# Side-chain edits in a helical minibinder against a Streptomyces DUF6415 protein

The starting design was a 71-residue minibinder modelled against a DUF6415 family natural product biosynthesis protein from Streptomyces.

Target sequence: MQDVAIALGLADMAPTGPTTRDVITRLRAHIEASLDGADRFVLTVPRTAHRRYIVSETIQHARSLIAAPVDQGDPAARLRLLAKAADHLSQYAQAYSIRRDGL

Starting binder sequence: MESRAERRARMIRLFEELIDVLLDFDSNGMTEESLARFERLAREIEAAAREDPEFSPYLRRTLRMKRHFLA

In silico complex, binder last:
Amino acid sequence: MQDVAIALGLADMAPTGPTTRDVITRLRAHIEASLDGADRFVLTVPRTAHRRYIVSETIQHARSLIAAPVDQGDPAARLRLLAKAADHLSQYAQAYSIRRDGL
Amino acid sequence: MESRAERRARMIRLFEELIDVLLDFDSNGMTEESLARFERLAREIEAAAREDPEFSPYLRRTLRMKRHFLA
């Protein structure tokens, strides 16, 4: 959560090179670490549910974000998208862990 | 006029904005404003996809989203 808050604050303040690149790198690592758990989470959601569709598309988008060059596009937009994706994917992975333990 | 690389960059931006709307749906619900933004972005993606078959996956995903959220 700290990196998400940092990224959103940076995006509002005309982000600068080294700090911005460091935060982008950390957010990409958070997304990478969360992908497997998020993929598993989506399989626990009923196929017809709105949320399954949103989660699936969010994961696909997050993969696209981390596959793209770090310096692609507007840094403020990249920070906002990465922050939102990292936040959501970490929540999905956490939700899977809770469900698995609760079974 | 617009190069293939420029068309690809524009398509990527449009689809990223569309995903941002989906994240907004998940966080804040489907408001009148966010639905209007969704519809506008979907129309732009559909128009851009007519120009290049390489963008068929974006079109297909966008049409599925429309069916799911606007039906």

Every structure and binding outcome described here was predicted by computation, and none was measured.

The binder met the target with its first and third helices. On helix 1, E16, I19, L22 and L23 lay across target E57, T58, H61, L81, K84 and H88, while D20, D26 and S27 made polar contacts with target K84, Y92 and H88, respectively. On helix 3, R61, R64, M65, H68 and F69 covered the target stretch from H50 to Q60. Each variant was built on the running best and compared with it.

## 1. D26I/S27T

In binder helix 1, D26 rested against target I54 and hydrogen-bonded to Y92, and S27 hydrogen-bonded to target H88. The variant underperformed the starting design by a wide margin in silico and had no reliable pose. Isoleucine cannot keep the bond to Y92, and both replacements are beta-branched, which helices tolerate poorly, so either could have contributed.

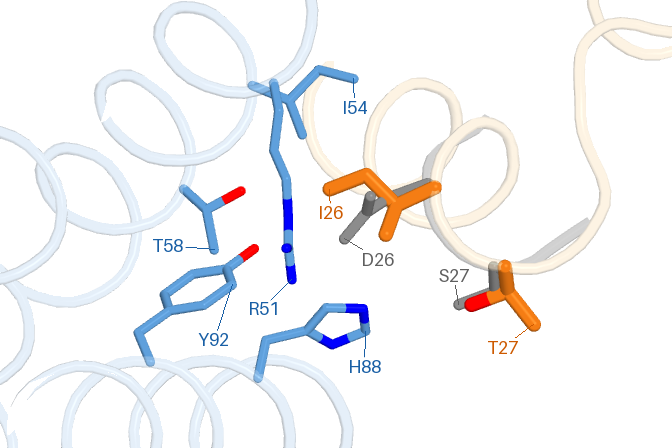
D26I/S27T overlaid on the earlier pose near target I54, H88 and Y92, with old side chains gray, new ones orange and target residues blue. The close-ups each come from a single predicted structure, whose polar contacts are dashed; some don't hold up in repeat predictions, and the text doesn't count them.

## 2. S27R/H68W

Binder S27, the partner of target H88, was edited along with H68 in helix 3, which hydrogen-bonded to target H50 and lay against H50 and Y53. This pair came out behind in the prediction, with no trustworthy placement on the target. Both replacements are much bulkier and may have crowded out the original hydrogen bonds.

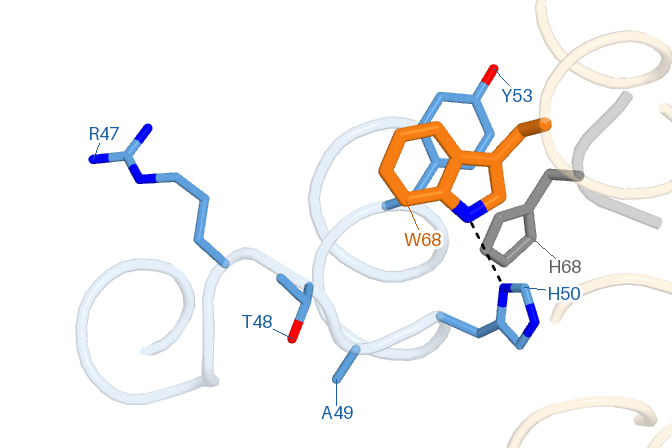
H68W beside target T48, A49, H50 and Y53.

## 3. L23G/R61L

Binder L23 sat against target T58, K84 and H88, while R61 in helix 3 formed a salt bridge with target E57 and touched Q60. The variant underperformed in silico, and its binding mode was uncertain. Glycine removes a packing side chain and tends to loosen a helix, and leucine cannot pair with the charge of E57. Either loss could explain the result.

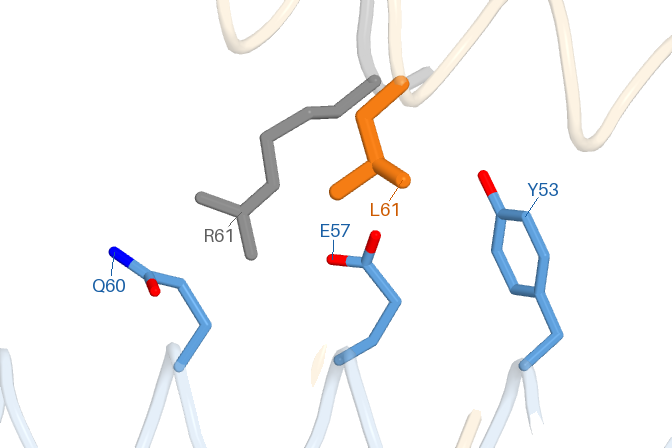
R61L overlaid on the earlier pose near target Y53, E57 and Q60.

## 4. L23S/R61L

The same binder positions were edited, with serine now replacing the L23 that contacted target T58, K84 and H88, and leucine again replacing the salt-bridge partner of E57. The prediction put this variant behind too, without a dependable pose. Avoiding glycine was therefore not enough. Both variants gave up the leucine packing and the salt bridge, so the two costs could not be separated.

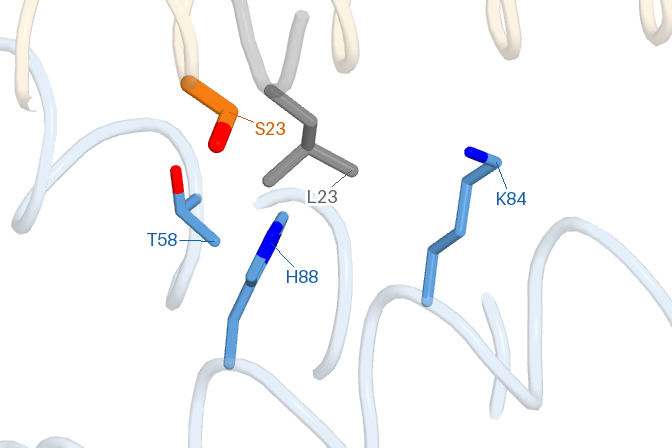
L23S among target T58, K84 and H88.

## 5. A9L/E16S

Binder A9, early in helix 1, had no consistent contact with the target, and E16 lay against target H61 and L81. The variant came out far ahead in the prediction and became the running best.

L9 reached target G73 and A77, while S16 kept contact with H61 and hydrogen-bonded to K84. The pose shifted, bringing binder I12 and R13 onto target L81 and binder F15 onto H61. Binder L22 left target E57, and L23 left T58 and K84. Plausibly, leucine supplied a hydrophobic anchor while the smaller serine let this part of the helix settle closer, though neither edit was tested alone.

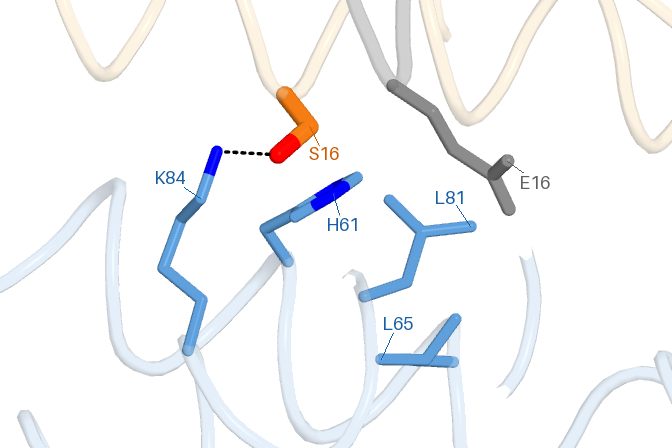
E16S near target H61, L65, L81 and K84.

## 6. I19L/H68R

Binder I19 now touched target T58 and H61, and H68 still hydrogen-bonded to target H50 and lay against H50 and Y53. The variant outperformed the running best in silico, and both edits were carried forward.

L19 contacted target E57 and H61. R68 kept the hydrogen bond to H50 and the contact with Y53, but no longer packed against H50. Binder I12 gained a backbone hydrogen bond with target H61, while S16 lost its contact with H61 and M65 lost a backbone bond with Y53. Leucine's different branching may have seated helix 1 better, or arginine's flexibility may have suited the edge of the site.

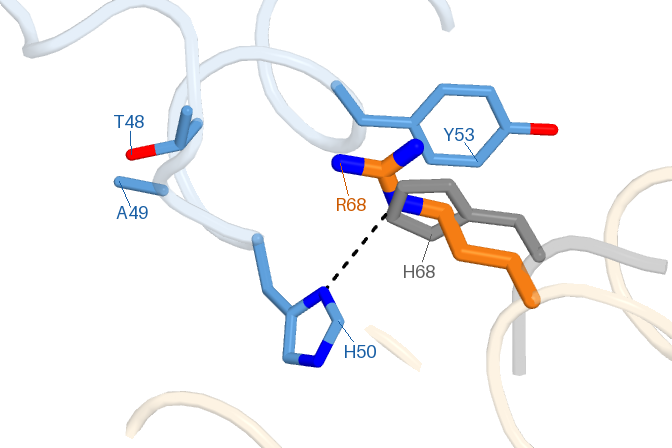
H68R near target T48, A49, H50 and Y53.

## 7. S16D/L23E

Two acidic residues went into binder helix 1, replacing S16, which hydrogen-bonded to target K84, and L23, which by now rested on target I54. The variant fell far behind in the prediction.

It adopted a different pose, in which both new residues formed salt bridges with target R51. D16 also made a backbone hydrogen bond with R51 and touched I54. The added charges probably fitted the previous site poorly, and new salt bridges elsewhere did not compensate.

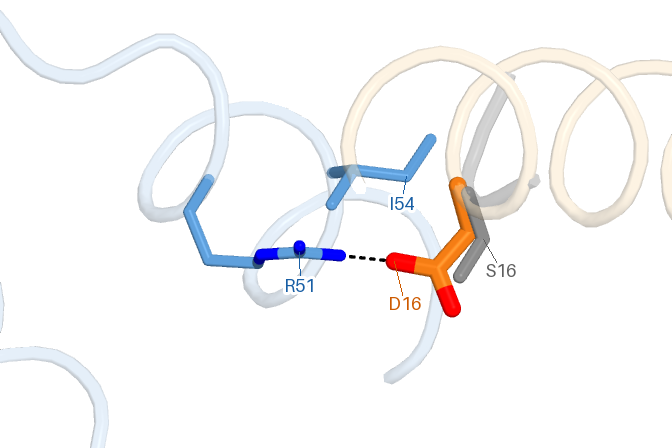
S16D near target R51 and I54, with the earlier binder overlaid on the variant's pose.

## 8. S16T/M65F

Binder S16, the hydrogen-bond partner of target K84, gained a methyl group, and M65, which lay on target Y53 and E57 from helix 3, became aromatic. In silico, the combination underperformed the running best.

T16 hydrogen-bonded to target H61 instead of K84 and touched L81, while F65 kept the same partners as methionine. The changed bonding suggests that position 16 was sensitive to even a little extra bulk, although the rigid ring at 65 may also have fitted less well.

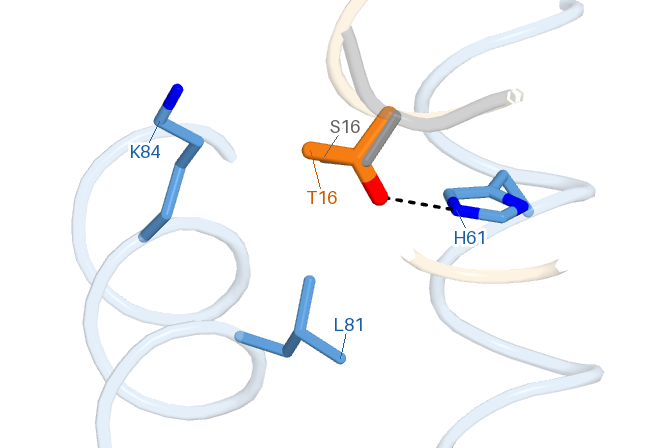
S16T near target H61, L81 and K84.

## 9. F15N/F69A

Two binder phenylalanines were replaced: F15, which lay against target H61, and F69, which covered target H50, Y53 and I54. The result was a large drop in predicted performance and no reliable pose. Neither asparagine nor alanine offers a broad nonpolar face, so packing was probably lost on both helices at once.

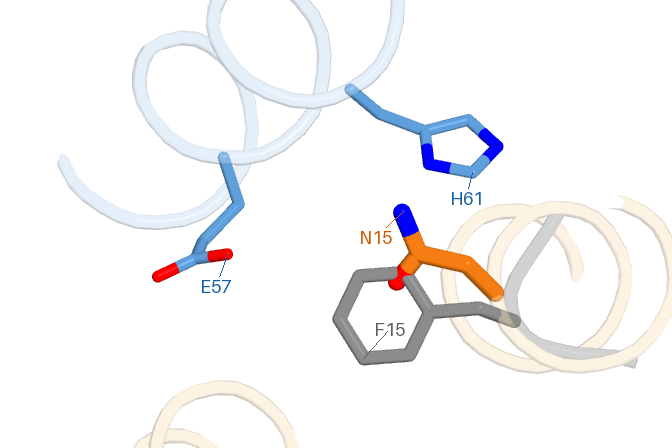
F15N overlaid on the earlier pose near target E57 and H61.

## 10. L9R/F69N

Binder L9 was nestled against target G73, D74, A77 and R78, and F69 met H50, Y53 and I54 at the opposite end of the site. This variant came out well behind in the prediction and could not be placed with confidence. Both edits put polar groups where hydrophobic side chains had packed. Arginine might have paired with target D74, but it would also have brought a like charge near R78.

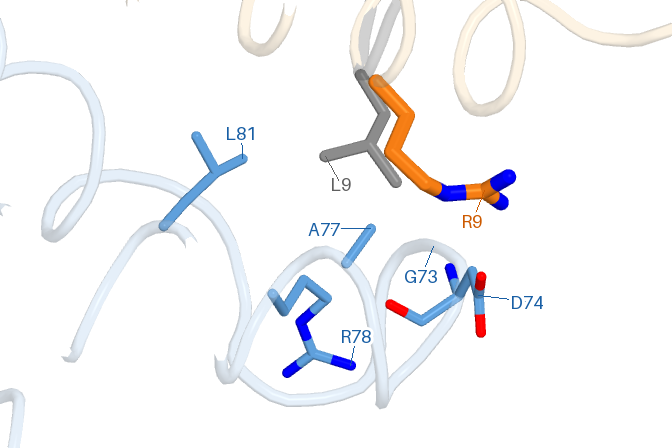
L9R overlaid on the earlier pose near target G73, D74, A77, R78 and L81.

## 11. S16E/L19I

Two binder positions returned to their starting residues: S16, bonded to target K84, and L19, in contact with target E57 and H61. The variant underperformed heavily in silico.

E16 made a salt bridge with target K84, hydrogen-bonded to H61 and touched L81, and binder R13 gained a salt bridge with target D74. However, I19 touched only H61, binder I12 lost both its packing and its backbone bond with H61, and L9 left G73. The longer glutamate, perhaps together with isoleucine, may have pushed helix 1 out of its close fit, outweighing the added charge pairs.

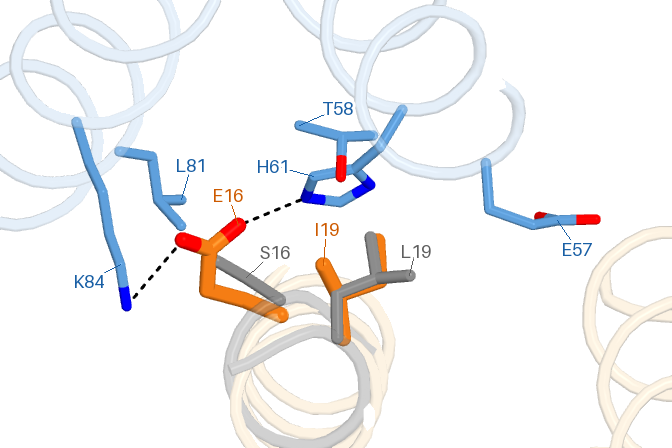
S16E/L19I near target E57, T58, H61, L81 and K84.

## 12. A5H/R68H

Binder A5 only grazed target Q72, and R68 hydrogen-bonded to target H50 and lay on Y53. With histidine at both positions, the design came out behind in the prediction.

H5 touched and hydrogen-bonded to Q72, H68 kept the bond to H50 while packing against H50 and Y53, and binder S16 regained contact with target H61. These contacts do not explain the decline. It is consistent with a preference for arginine at 68, but the edit at 5 could equally be responsible.

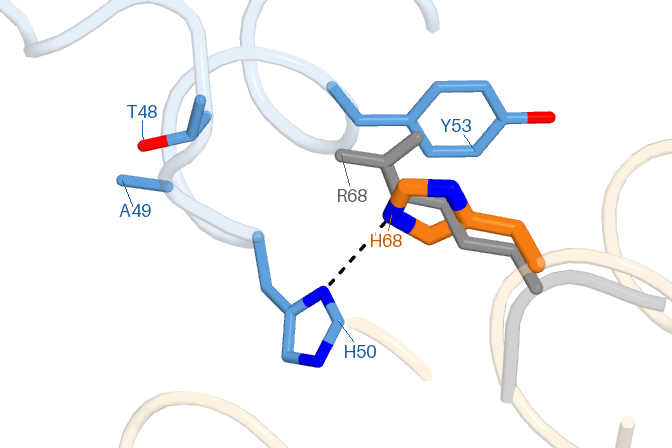
R68H near target T48, A49, H50 and Y53.

## 13. L19D/L23F

Two leucines one turn apart in binder helix 1 were edited: L19, against target E57 and H61, and L23, against target I54. The variant ranked far below the running best in silico, and no convincing pose emerged. Aspartate would place a negative charge beside E57 and remove nonpolar surface, while phenylalanine may have been too large for the space by I54.

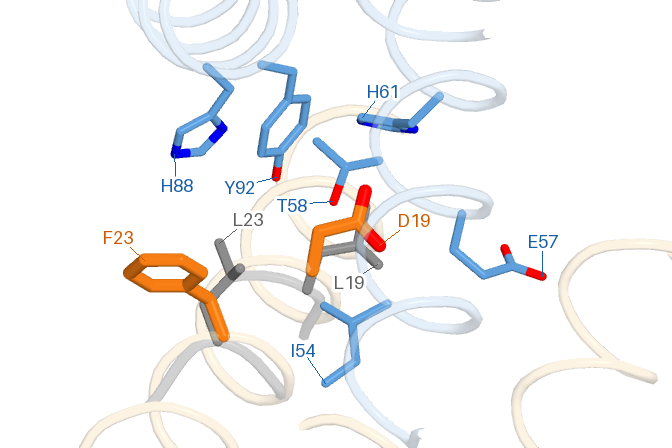
L19D/L23F overlaid on the earlier pose near target I54, E57, T58 and H61.

## 14. R8L/R13E

Two arginines early in binder helix 1 were replaced: R8, which just brushed target Q72, and R13, which rested on target L81. The variant came out ahead in the prediction and became the running best.

L8 lay against target A68, P69 and V70, binder L9 also reached V70, and E13 touched A77 and L81. Leucine plausibly suited this nonpolar loop better than arginine had. E13 formed no salt bridge, though removing positive charge near target R78 and K84 may have helped. The two contributions were not separated.

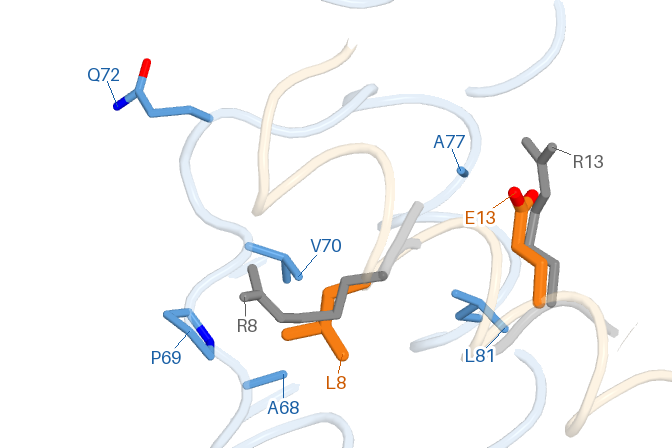
R8L/R13E near target A68, P69, V70, A77 and L81.

## 15. D20N/R64W

Binder D20 lay against target K84 and formed a salt bridge with it, while R64 in helix 3 formed one with target E57 and rested on Y53. The prediction left this variant far behind, with an uncertain pose. Asparagine keeps roughly the shape of aspartate without its charge, and tryptophan is bulky and neutral, so losing both salt bridges was a likely cause.

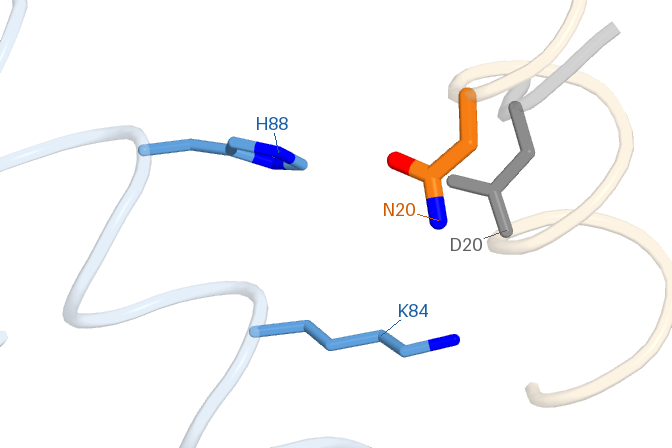
D20N near target K84 and H88.

## 16. L19K/F69Y

Lysine replaced binder L19, which contacted target E57 and H61, and a hydroxyl was added to F69, which covered target H50, Y53 and I54. The variant underperformed by a large margin in silico and lacked a dependable pose. Although lysine could in principle pair with E57, it may have fitted poorly where leucine had packed. Tyrosine's hydroxyl may also have lacked room or a partner.

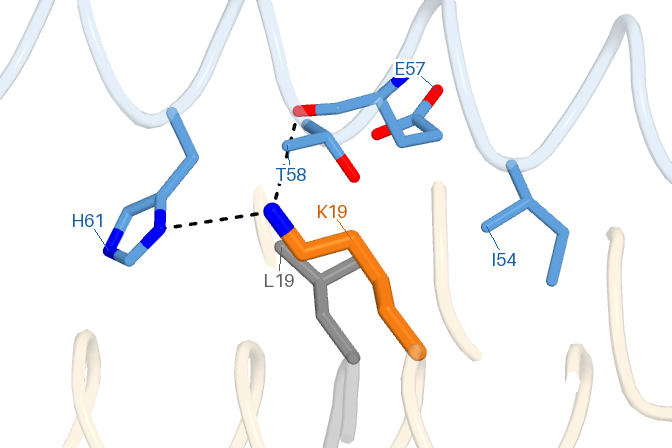
L19K near target I54, E57, T58 and H61.

## What the predictions favor for this target

The best design overall was variant 14, which carried R8L/A9L/R13E/E16S/I19L/H68R. It far outperformed the starting design in silico, and its interface was modelled with confidence.

Final binder sequence: MESRAERLLRMIELFSELLDVLLDFDSNGMTEESLARFERLAREIEAAAREDPEFSPYLRRTLRMKRRFLA

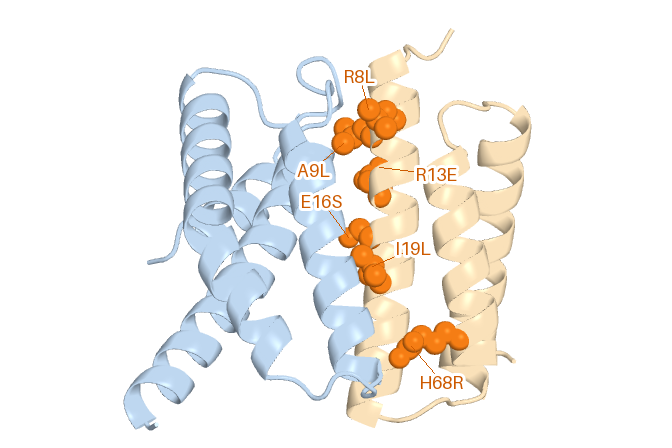
The final complex, with the target pale blue, the binder pale orange and the side chains that differ from the start as orange spheres.

Because edits came in pairs, these preferences are inferences. The predictions favored a long nonpolar stripe on binder helix 1: leucines at 8 and 9 against the target's A68–D74 loop and A77, I12, F15 and L19 around target H61, and L22 and L23 on target I54. Binder position 16 did best with a small serine bonded to target K84. On helix 3, the favored arrangement had M65 and F69 covering target Y53 and its neighbors, with R68 bonded to target H50.

Charged binder residues flanked this packing, with D20 paired to target K84, D26 to target R51, and R61 and R64 to target E57. The predictions argued against variants that removed the charges at 20, 26, 61 or 64, enlarged position 16, put charge at 9, 19 or 23, or replaced the phenylalanines at 15 and 69. Overall, they favored close hydrophobic packing along helix 1 over extra salt bridges gained at its expense.